Shaping an antibody interface against an RskA domain protein

The starting design was an antibody Fv set against the strands and loops of the anti-sigma K factor RskA C-terminal domain-containing protein from Cereibacter changlensis. All structures and binding effects were computed, not measured.

Target: MAVEPRPAAPALTATLSATAEPLTFAASYDAATEELTVTHTAGPNPGADSSYELWVIVGAGAPASLGLIDAQTVTRNLPALTPGATLAVSREPLGGSPDGAPTEVLVSGVVTSS

Starting design: VH: EVQLVESGGGLIQPGGSLRLSCVVSGFTIRKYFMSWIRQAPGKGLEWVSVIGDPPLIHYADSVKGRFTISRDSSQNTLYLQMNSLRAEDTAVYYCARLDPQNPAWGQGTLVTVSS VL: DIQMTQSPSPLSASVGDRVTITCQASQDIYKYLNWYQQKPGKAPKLLIHDATTLQAGVPSRFSGSGSGTDFTFTISSLQPEDIATYYCQQGSELQVTFGGGTKVEIK

Folding the sequences together gives this model.
């Protein structure tokens, strides 16, 4: 069955940063594949005893983990990301958050249409 | 049993300051976004501010620079410091957890700003 | 900010009537639209989240529909205890916003 011509998918993007924080990440989301790609664009790697963990926040809902950022670029399946959601990166103990919530949020950004 | 109890409202002159408190029991506020919502007499609901971990703190444009949201995790208490108060700030102020999976609201505390 | 436009306001209906309230968002919020009921002198109560999901204990005469920018809240058969003001609220951004409210009265 032929699908109607897909409109050019709006690129959903976010820059994860904070004032006076050298750490930044760039995020892009492909709605057709439902894949979020996050790239560590500046700032230090985590220390040997810590991890960076990626989170999505819809509205004022609880942050949901999207796993560790353990490479310069990571890709995660994320159904239905929309403009307005917040992406965040936290510093965690090695291996990630012990209780399903961020321990120390370092940077965040709002997902926008580009 | 989840409870949110606001206090600190009252009558104040324009230009004055008040600090609202919201004492929370039944959950650890550190783990959730917490919000202040206000409602002027006979009017609709207006979001005022939200706090999570920095940098996840935001304010409505109408209060930015005058109000400061904060929390004390050891006392499980949310605060709203309100400075340079105006007549337009007259409202019932609600403390709320707006997570739809875990909704919770206090009973509200009335702030009246009047000459 | 995402603006929420709610209509009608106010609304008068008879017991047993079907009541419909609409809400428009200024941008696509997918399904992240919540409906609250507020009775006089009380805090708002969440009835519906994510456009269609009823909170536990909410009577089945309440329903919601829609996605994207256009949402509808329905009371299938208005009861006297449903006299209240109803608000939509976008739940897409951390900086949430509410509609202007719809006061439902019995005529």
């Amino acid at each position: 069955m032929a699908v109607e011509p897909r409109p050019a998918a709006p690129a959903l993007t976010a820059t994860l940063s904070a004032t006076a924080e050298p750490l930044t990440f760039a995020a892009s989301y492909d709605a057709a594949t439902e894949e979020l790609t996050v790239t560590h664009t500046a700032g230090p790697n985590p220390g040997a005893d810590s991890s960076y963990e990626l989170w999505v926040i819809v509205g004022a809902g609880a942050p949901a983990s999207l796993g560790l950022i353990d490479a310069q670029t990571v890709t995660r399946n994320l159904p239905a990301l929309t403009p307005g959601a917040t992406l965040a990166v936290s510093r965690e103990p090695l291996g990630g958050s012990p209780d399903g919530a961020p321990t120390e949020v370092l940077v965040s950004g709002v997902v926008t249409s580009s | 049993e989840v409870q949110l109890v606001e206090s600190g409202g009252g009558l104040i002159q324009p230009g004055g300051s008040l600090r609202l408190s919201c004492v929370v029991s039944g959950f650890t506020i550190r783990k959730y976004f917490m919000s202040w919502i206000r409602q002027a007499p006979g009017k609709g609901l207006e979001w005022v501010s939200v706090i999570g971990d920095p940098p996840l703190i935001h304010y409505a444009d109408s209060v930015k620079g005058r109000f400061t949201i904060s929390r004390d995790s050891s006392q499980n208490t949310l605060y709203l410091q309100m400075n340079s108060l105006r007549a337009e700030d007259t409202a019932v102020y609600y403390c709320a957890r707006l997570d739809p999976q875990n909704p919770a609201w206090g009973q509200g505390t009335l702030v009246t700003v009047s000459s | 900010d995402i603006q929420m436009t709610q209509s009608p306001s106010p609304l008068s209906a008879s017991v047993g009537d079907r009541v419909t309230i609409t809400c428009q968002a200024s941008q696509d919020i997918y399904k992240y639209l919540n409906w609250y009921q507020q009775k006089p002198g009380k805090a708002p109560k969440l009835l519906i989240h994510d456009a269609t999901t009823l909170q536990a204990g909410v009577p089945s005469r309440f329903s919601g529909s829609g996605s994207g920018t256009d949402f509808t809240f329905t009371i299938s058969s208005l009861q006297p205890e449903d006299i209240a003001t109803y608000y939509c609220q976008q739940g897409s951004e951390l900086q949430v916003t509410f509609g202007g409210g719809t006061k439902v009265e019995i005529k």

Numbering is sequential along each chain. H: and L: mark the binder's heavy and light chains, and unprefixed residues belong to the target.

In CDR-L3, L:G91 and L:S92 made backbone-to-backbone hydrogen bonds with G59, while H:F33 lay against I57, A60 and P63. CDR-H2 covered the strand around V105. H:R30 hydrogen-bonded to the backbone of P102 and T103, and H:K31 formed a salt bridge with D99.

In round 1, the predicted outcome of H:L56I/L:L94Q was a loss of binding. The glutamine gave up leucine's packing on A60 and hydrogen-bonded to G59 and T86, while the isoleucine left V105 and S108. The pose shifted, and L:G91 and L:S92 lost their backbone bonds to G59, which the new polar contacts apparently could not replace.

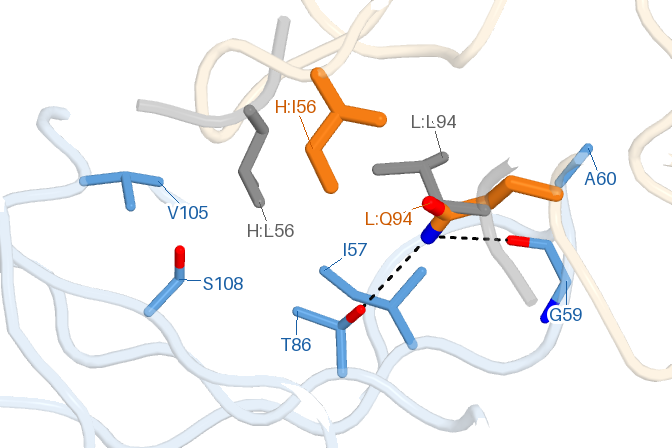
L:L94Q and H:L56I near G59, T86 and V105, with old side chains gray, new ones orange and target residues blue. These views use one predicted model apiece and draw its polar contacts as dashes; some don't hold up in repeat predictions, and the text doesn't count them.

In round 2, L:S92L/L:L94V was modelled to bind less tightly than the starting design, still the current lead. L:L92 kept the G59 bond but traded a hydrogen bond to P83 for packing on P83 and G84. The shorter L:V94 only grazed G59 and A60, a plausible source of the loss.

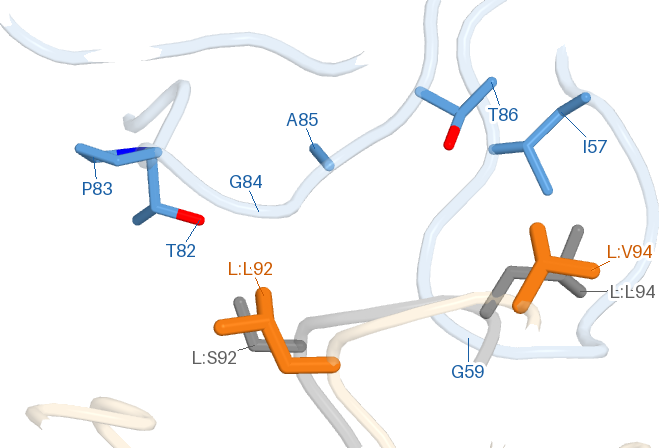
L:S92L and L:L94V near G59, P83 and G84.

Predicted affinity after H:R30E/H:D99L/L:Y30I, in round 3, was sharply reduced. The old residues had touched P102 and T103, G61, and A80 and T82, respectively. No reliable pose emerged, so contacts cannot explain the result, although a glutamate near the target's D99 might be repelled.

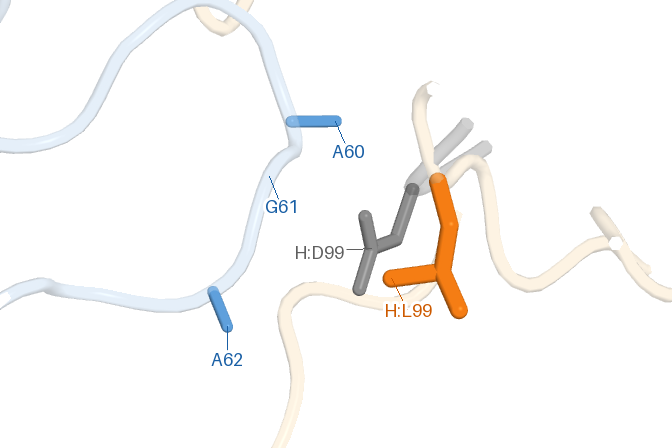
H:D99L laid onto the earlier pose, beside A60, G61 and A62.

With H:R30G/L:Y30F in round 4, computed binding deteriorated. Phenylalanine preserved tyrosine's packing on A80 and T82, but glycine had no side chain to reach the backbone of P102 and T103. Losing the arginine was therefore the likelier cause.

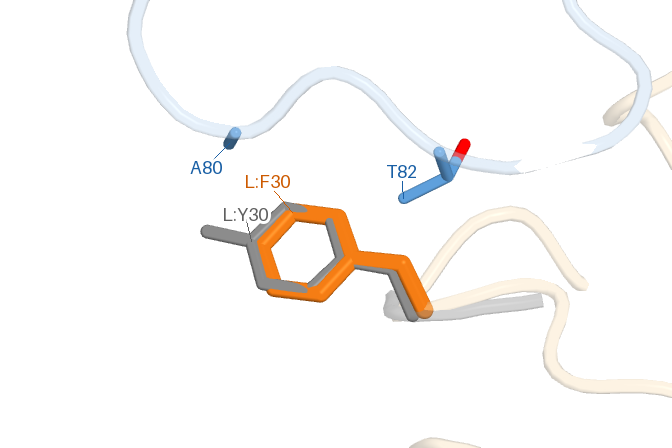
L:Y30F beside A80 and T82.

In round 5, H:P55Y/L:L94H was predicted to weaken binding. Proline had rested on A18, V105 and V107, whereas tyrosine found no lasting partner. Histidine hydrogen-bonded to G59 and T86, but L:G91 and L:S92 again lost their G59 bonds. The parallel with glutamine suggests that polar residues at L:94 disturb this backbone pairing.

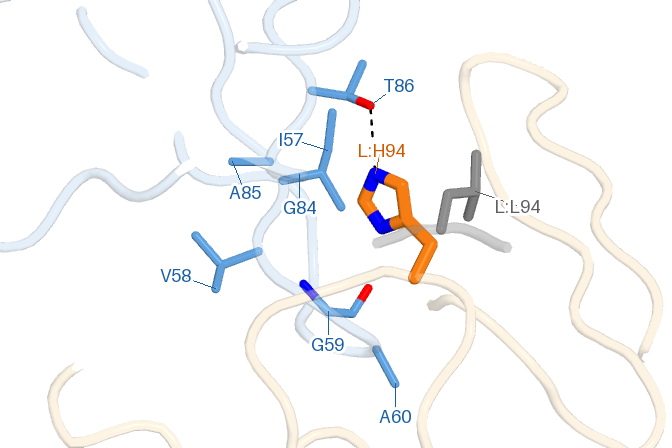
L:L94H among I57, G59 and T86.

With H:G52F/H:L56I in round 6, binding was expected to increase, and this variant became the current lead. Where glycine had made no steady contact, phenylalanine reached P63, P102 and V105, nonpolar surfaces well suited to an aromatic ring. H:I56 held V105 and S108, and H:D53 gained a hydrogen bond to the V105 backbone. Filling the space at H:52 probably helped, though neither swap was tested alone.

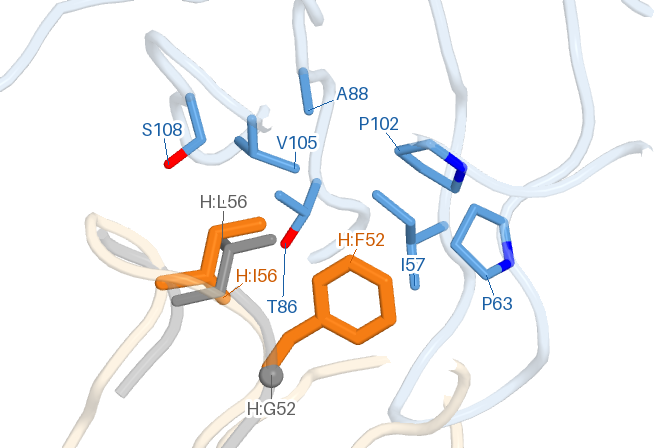
H:G52F and H:L56I near P63, P102, V105 and S108.

In round 7, the predicted outcome of H:D53E/H:P100G was a large loss of binding. The longer glutamate stayed on V105 but lost the hydrogen bond, and H:P55 came away from A18, L106 and V107. Glycine removed a faint contact with G61 and may have loosened CDR-H3.

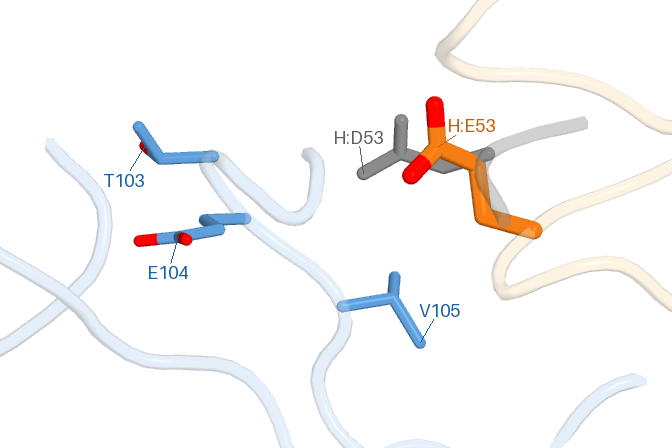
H:D53E beside T103, E104 and V105.

In round 8, H:F33W/H:L98I was modelled to bind far less tightly than the current lead. Tryptophan kept I57 and A60 and hydrogen-bonded to the G61 backbone, but lost P63. Although H:I98 settled onto A60, H:P55 left V105, L106 and V107. The larger ring may have pushed CDR-H2 off that strand.

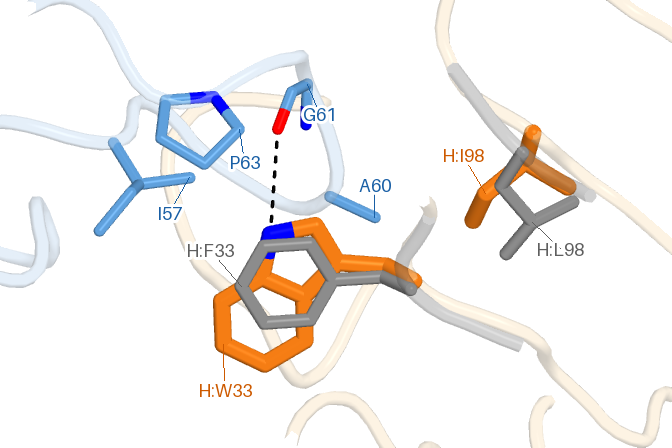
H:F33W and H:L98I near I57, A60, G61 and P63.

Predicted affinity after H:P100E/L:S92D, in round 9, was reduced. Glutamate, like proline, only brushed G61. Aspartate kept the G59 bond and hydrogen-bonded to T82 instead of P83. Neither acid gained a salt bridge, so the cost of shedding water may have gone unrepaid.

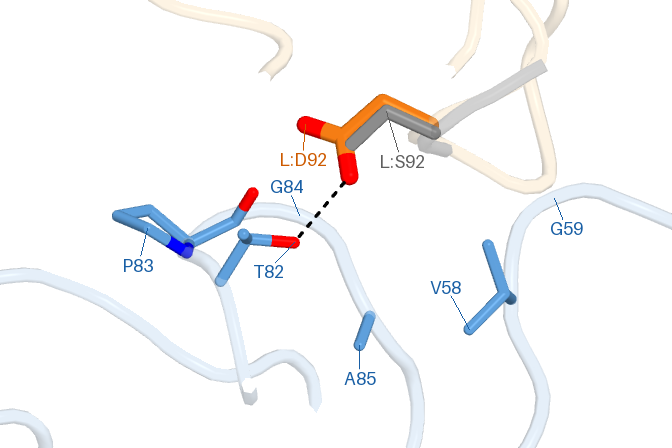
L:S92D near G59, T82 and P83.

With H:D99F/H:P100I in round 10, computed binding deteriorated severely. Both original residues had sat by G61, and the variant could not be placed with confidence. Crowding by the larger side chains is possible, but there were no contacts to confirm it.

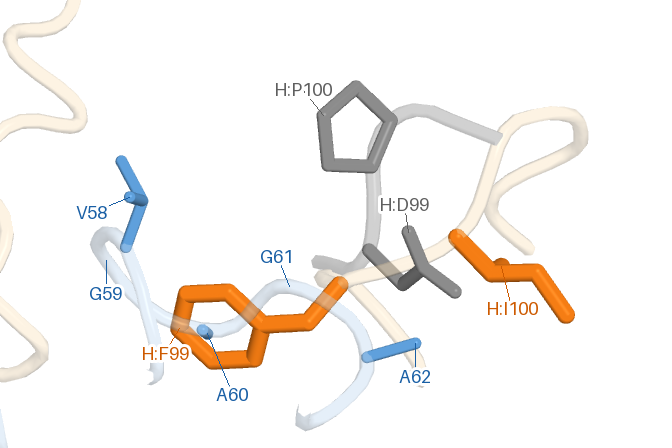
H:D99F and H:P100I laid onto the earlier pose, beside V58 through A62.

In round 11, H:F33L/H:Q101E was predicted to strengthen binding, and both swaps were carried forward. Leucine covered I57, A60 and P63 as phenylalanine had, so this patch did not require a ring. Neither residue at H:101 steadily touched the target. H:K31 gained packing on D99, while H:P55 lost L106 and L:L94 lost G59 and A60. These contacts do not readily explain the gain.

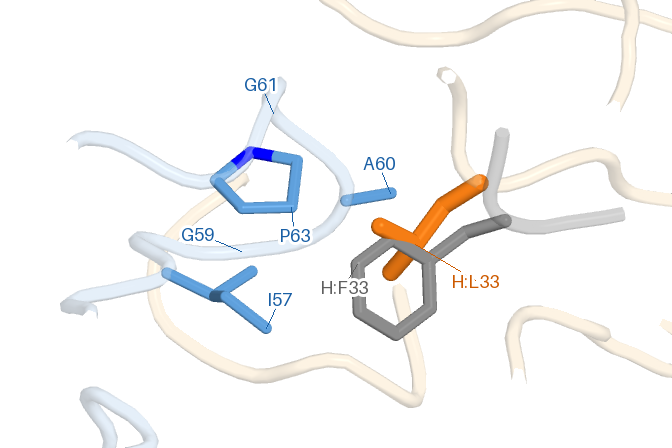
H:F33L beside I57, A60 and P63.

With L:S92L/L:E93P in round 12, binding was expected to stay about level, and the current lead was retained. Leucine kept the G59 bond and added packing on G84, while proline largely surrendered glutamate's contact there. The effects may have cancelled.

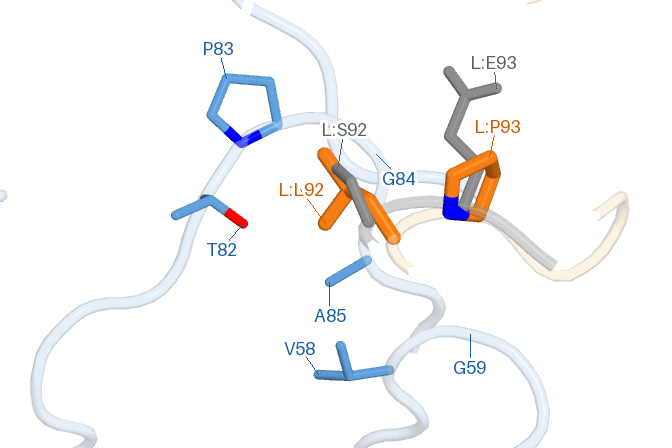
L:S92L and L:E93P near G59, P83 and G84.

In round 13, the predicted outcome of H:F52V/H:D53N/H:D99F was a large loss of binding. Valine only skimmed I57 and P63, where the ring had bridged P63, P102 and V105. Asparagine hydrogen-bonded to the backbone of P102 and T103 instead of V105, H:F99 stayed on G61, and L:S92 lost its G59 bond. The result fits a need for bulk at H:52, without isolating it.

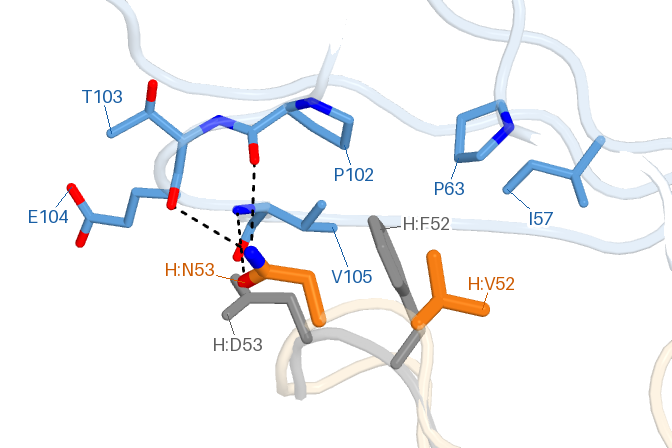
H:F52V and H:D53N near P63, P102, T103 and V105.

In round 14, H:Y32F/L:Y32N was modelled to bind about as tightly as the current lead, and was not kept. H:F32 still lay on A62 without the hydroxyl. L:N32 retained little of tyrosine's packing on V58 and T82, suggesting that this contact contributed only modestly.

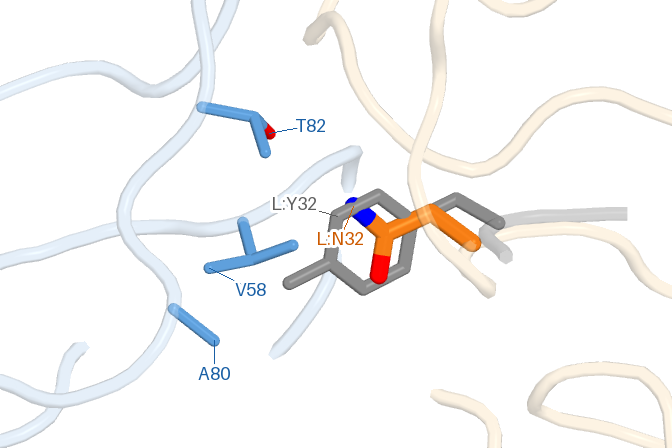
L:Y32N near V58, A80 and T82.

Predicted affinity after H:D53S/H:P55V/L:S92L, in round 15, was improved, and the variant became the current lead. Serine stayed on V105 without aspartate's hydrogen bond, and valine extended proline's V105 contact to L106. L:L92 added G84 while keeping the G59 bond, L:Y30 moved from A80 to P83, and L:L94 reached I57. Broader nonpolar packing may explain the gain, but L:S92L had also appeared in weaker and level variants, so credit belongs to the combination.

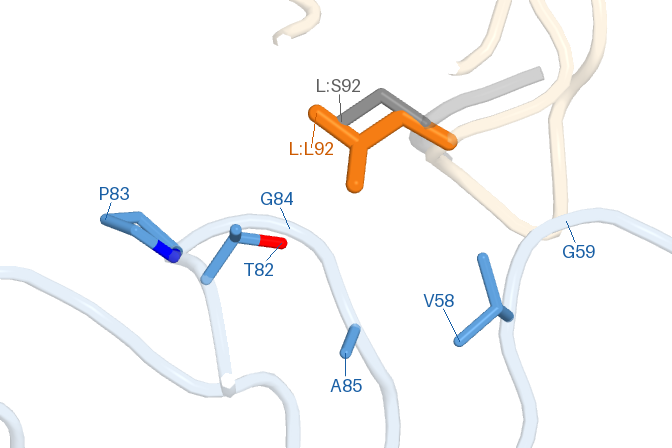
L:S92L near G59, P83 and G84.

With H:K31Q/H:L98G in round 16, computed binding deteriorated. Glutamine kept A101 but lost the target's D99, whose charge suited lysine. Glycine gave up most of leucine's contact with A60. H:L33 also left P63 and H:D99 left G61, so H:L98 may have supported its neighbours.

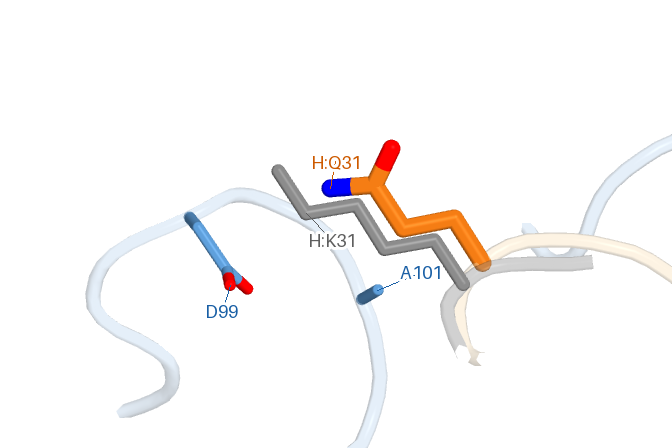
H:K31Q beside the target's D99 and A101.

The best design overall came from round 15 and carried H:F33L/H:G52F/H:D53S/H:P55V/H:L56I/H:Q101E/L:S92L. It was predicted to bind far better than the start, with a confidently modelled interface.

Final design: VH: EVQLVESGGGLIQPGGSLRLSCVVSGFTIRKYLMSWIRQAPGKGLEWVSVIFSPVIIHYADSVKGRFTISRDSSQNTLYLQMNSLRAEDTAVYYCARLDPENPAWGQGTLVTVSS VL: DIQMTQSPSPLSASVGDRVTITCQASQDIYKYLNWYQQKPGKAPKLLIHDATTLQAGVPSRFSGSGSGTDFTFTISSLQPEDIATYYCQQGLELQVTFGGGTKVEIK

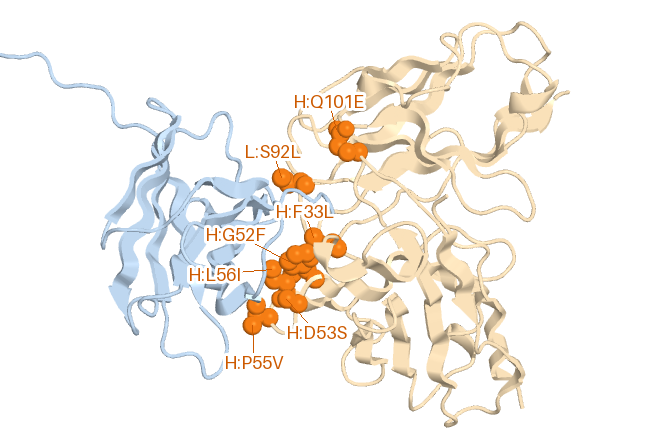
The final complex, with the target pale blue, the binder pale orange and side chains changed from the start as orange spheres.

Overall, the predictions favored close nonpolar packing around a preserved backbone pairing. That meant an aromatic ring at H:52 between P63, P102 and V105, leucine at H:33 over I57, A60 and P63, and compact H:S53, H:V55 and H:I56 along the V105 strand. In the light chain, they favored keeping the L:91 and L:92 backbones bonded to G59, with leucines at L:92 and L:94. They also favored retaining positive H:R30 and H:K31 near the target's D99, and H:L98, H:D99 and H:P100 by the loop holding A60 and G61.

Because swaps always came in groups, the warnings are inferences. The predictions argued against tryptophan at H:33, a small residue at H:52, glutamate at H:53, tyrosine at H:55, large hydrophobic residues at H:99, aspartate at L:92, and polar or shorter side chains at L:94. New hydrogen bonds were a poor trade when they came at the expense of the G59 pairing or the packing on the V105 strand.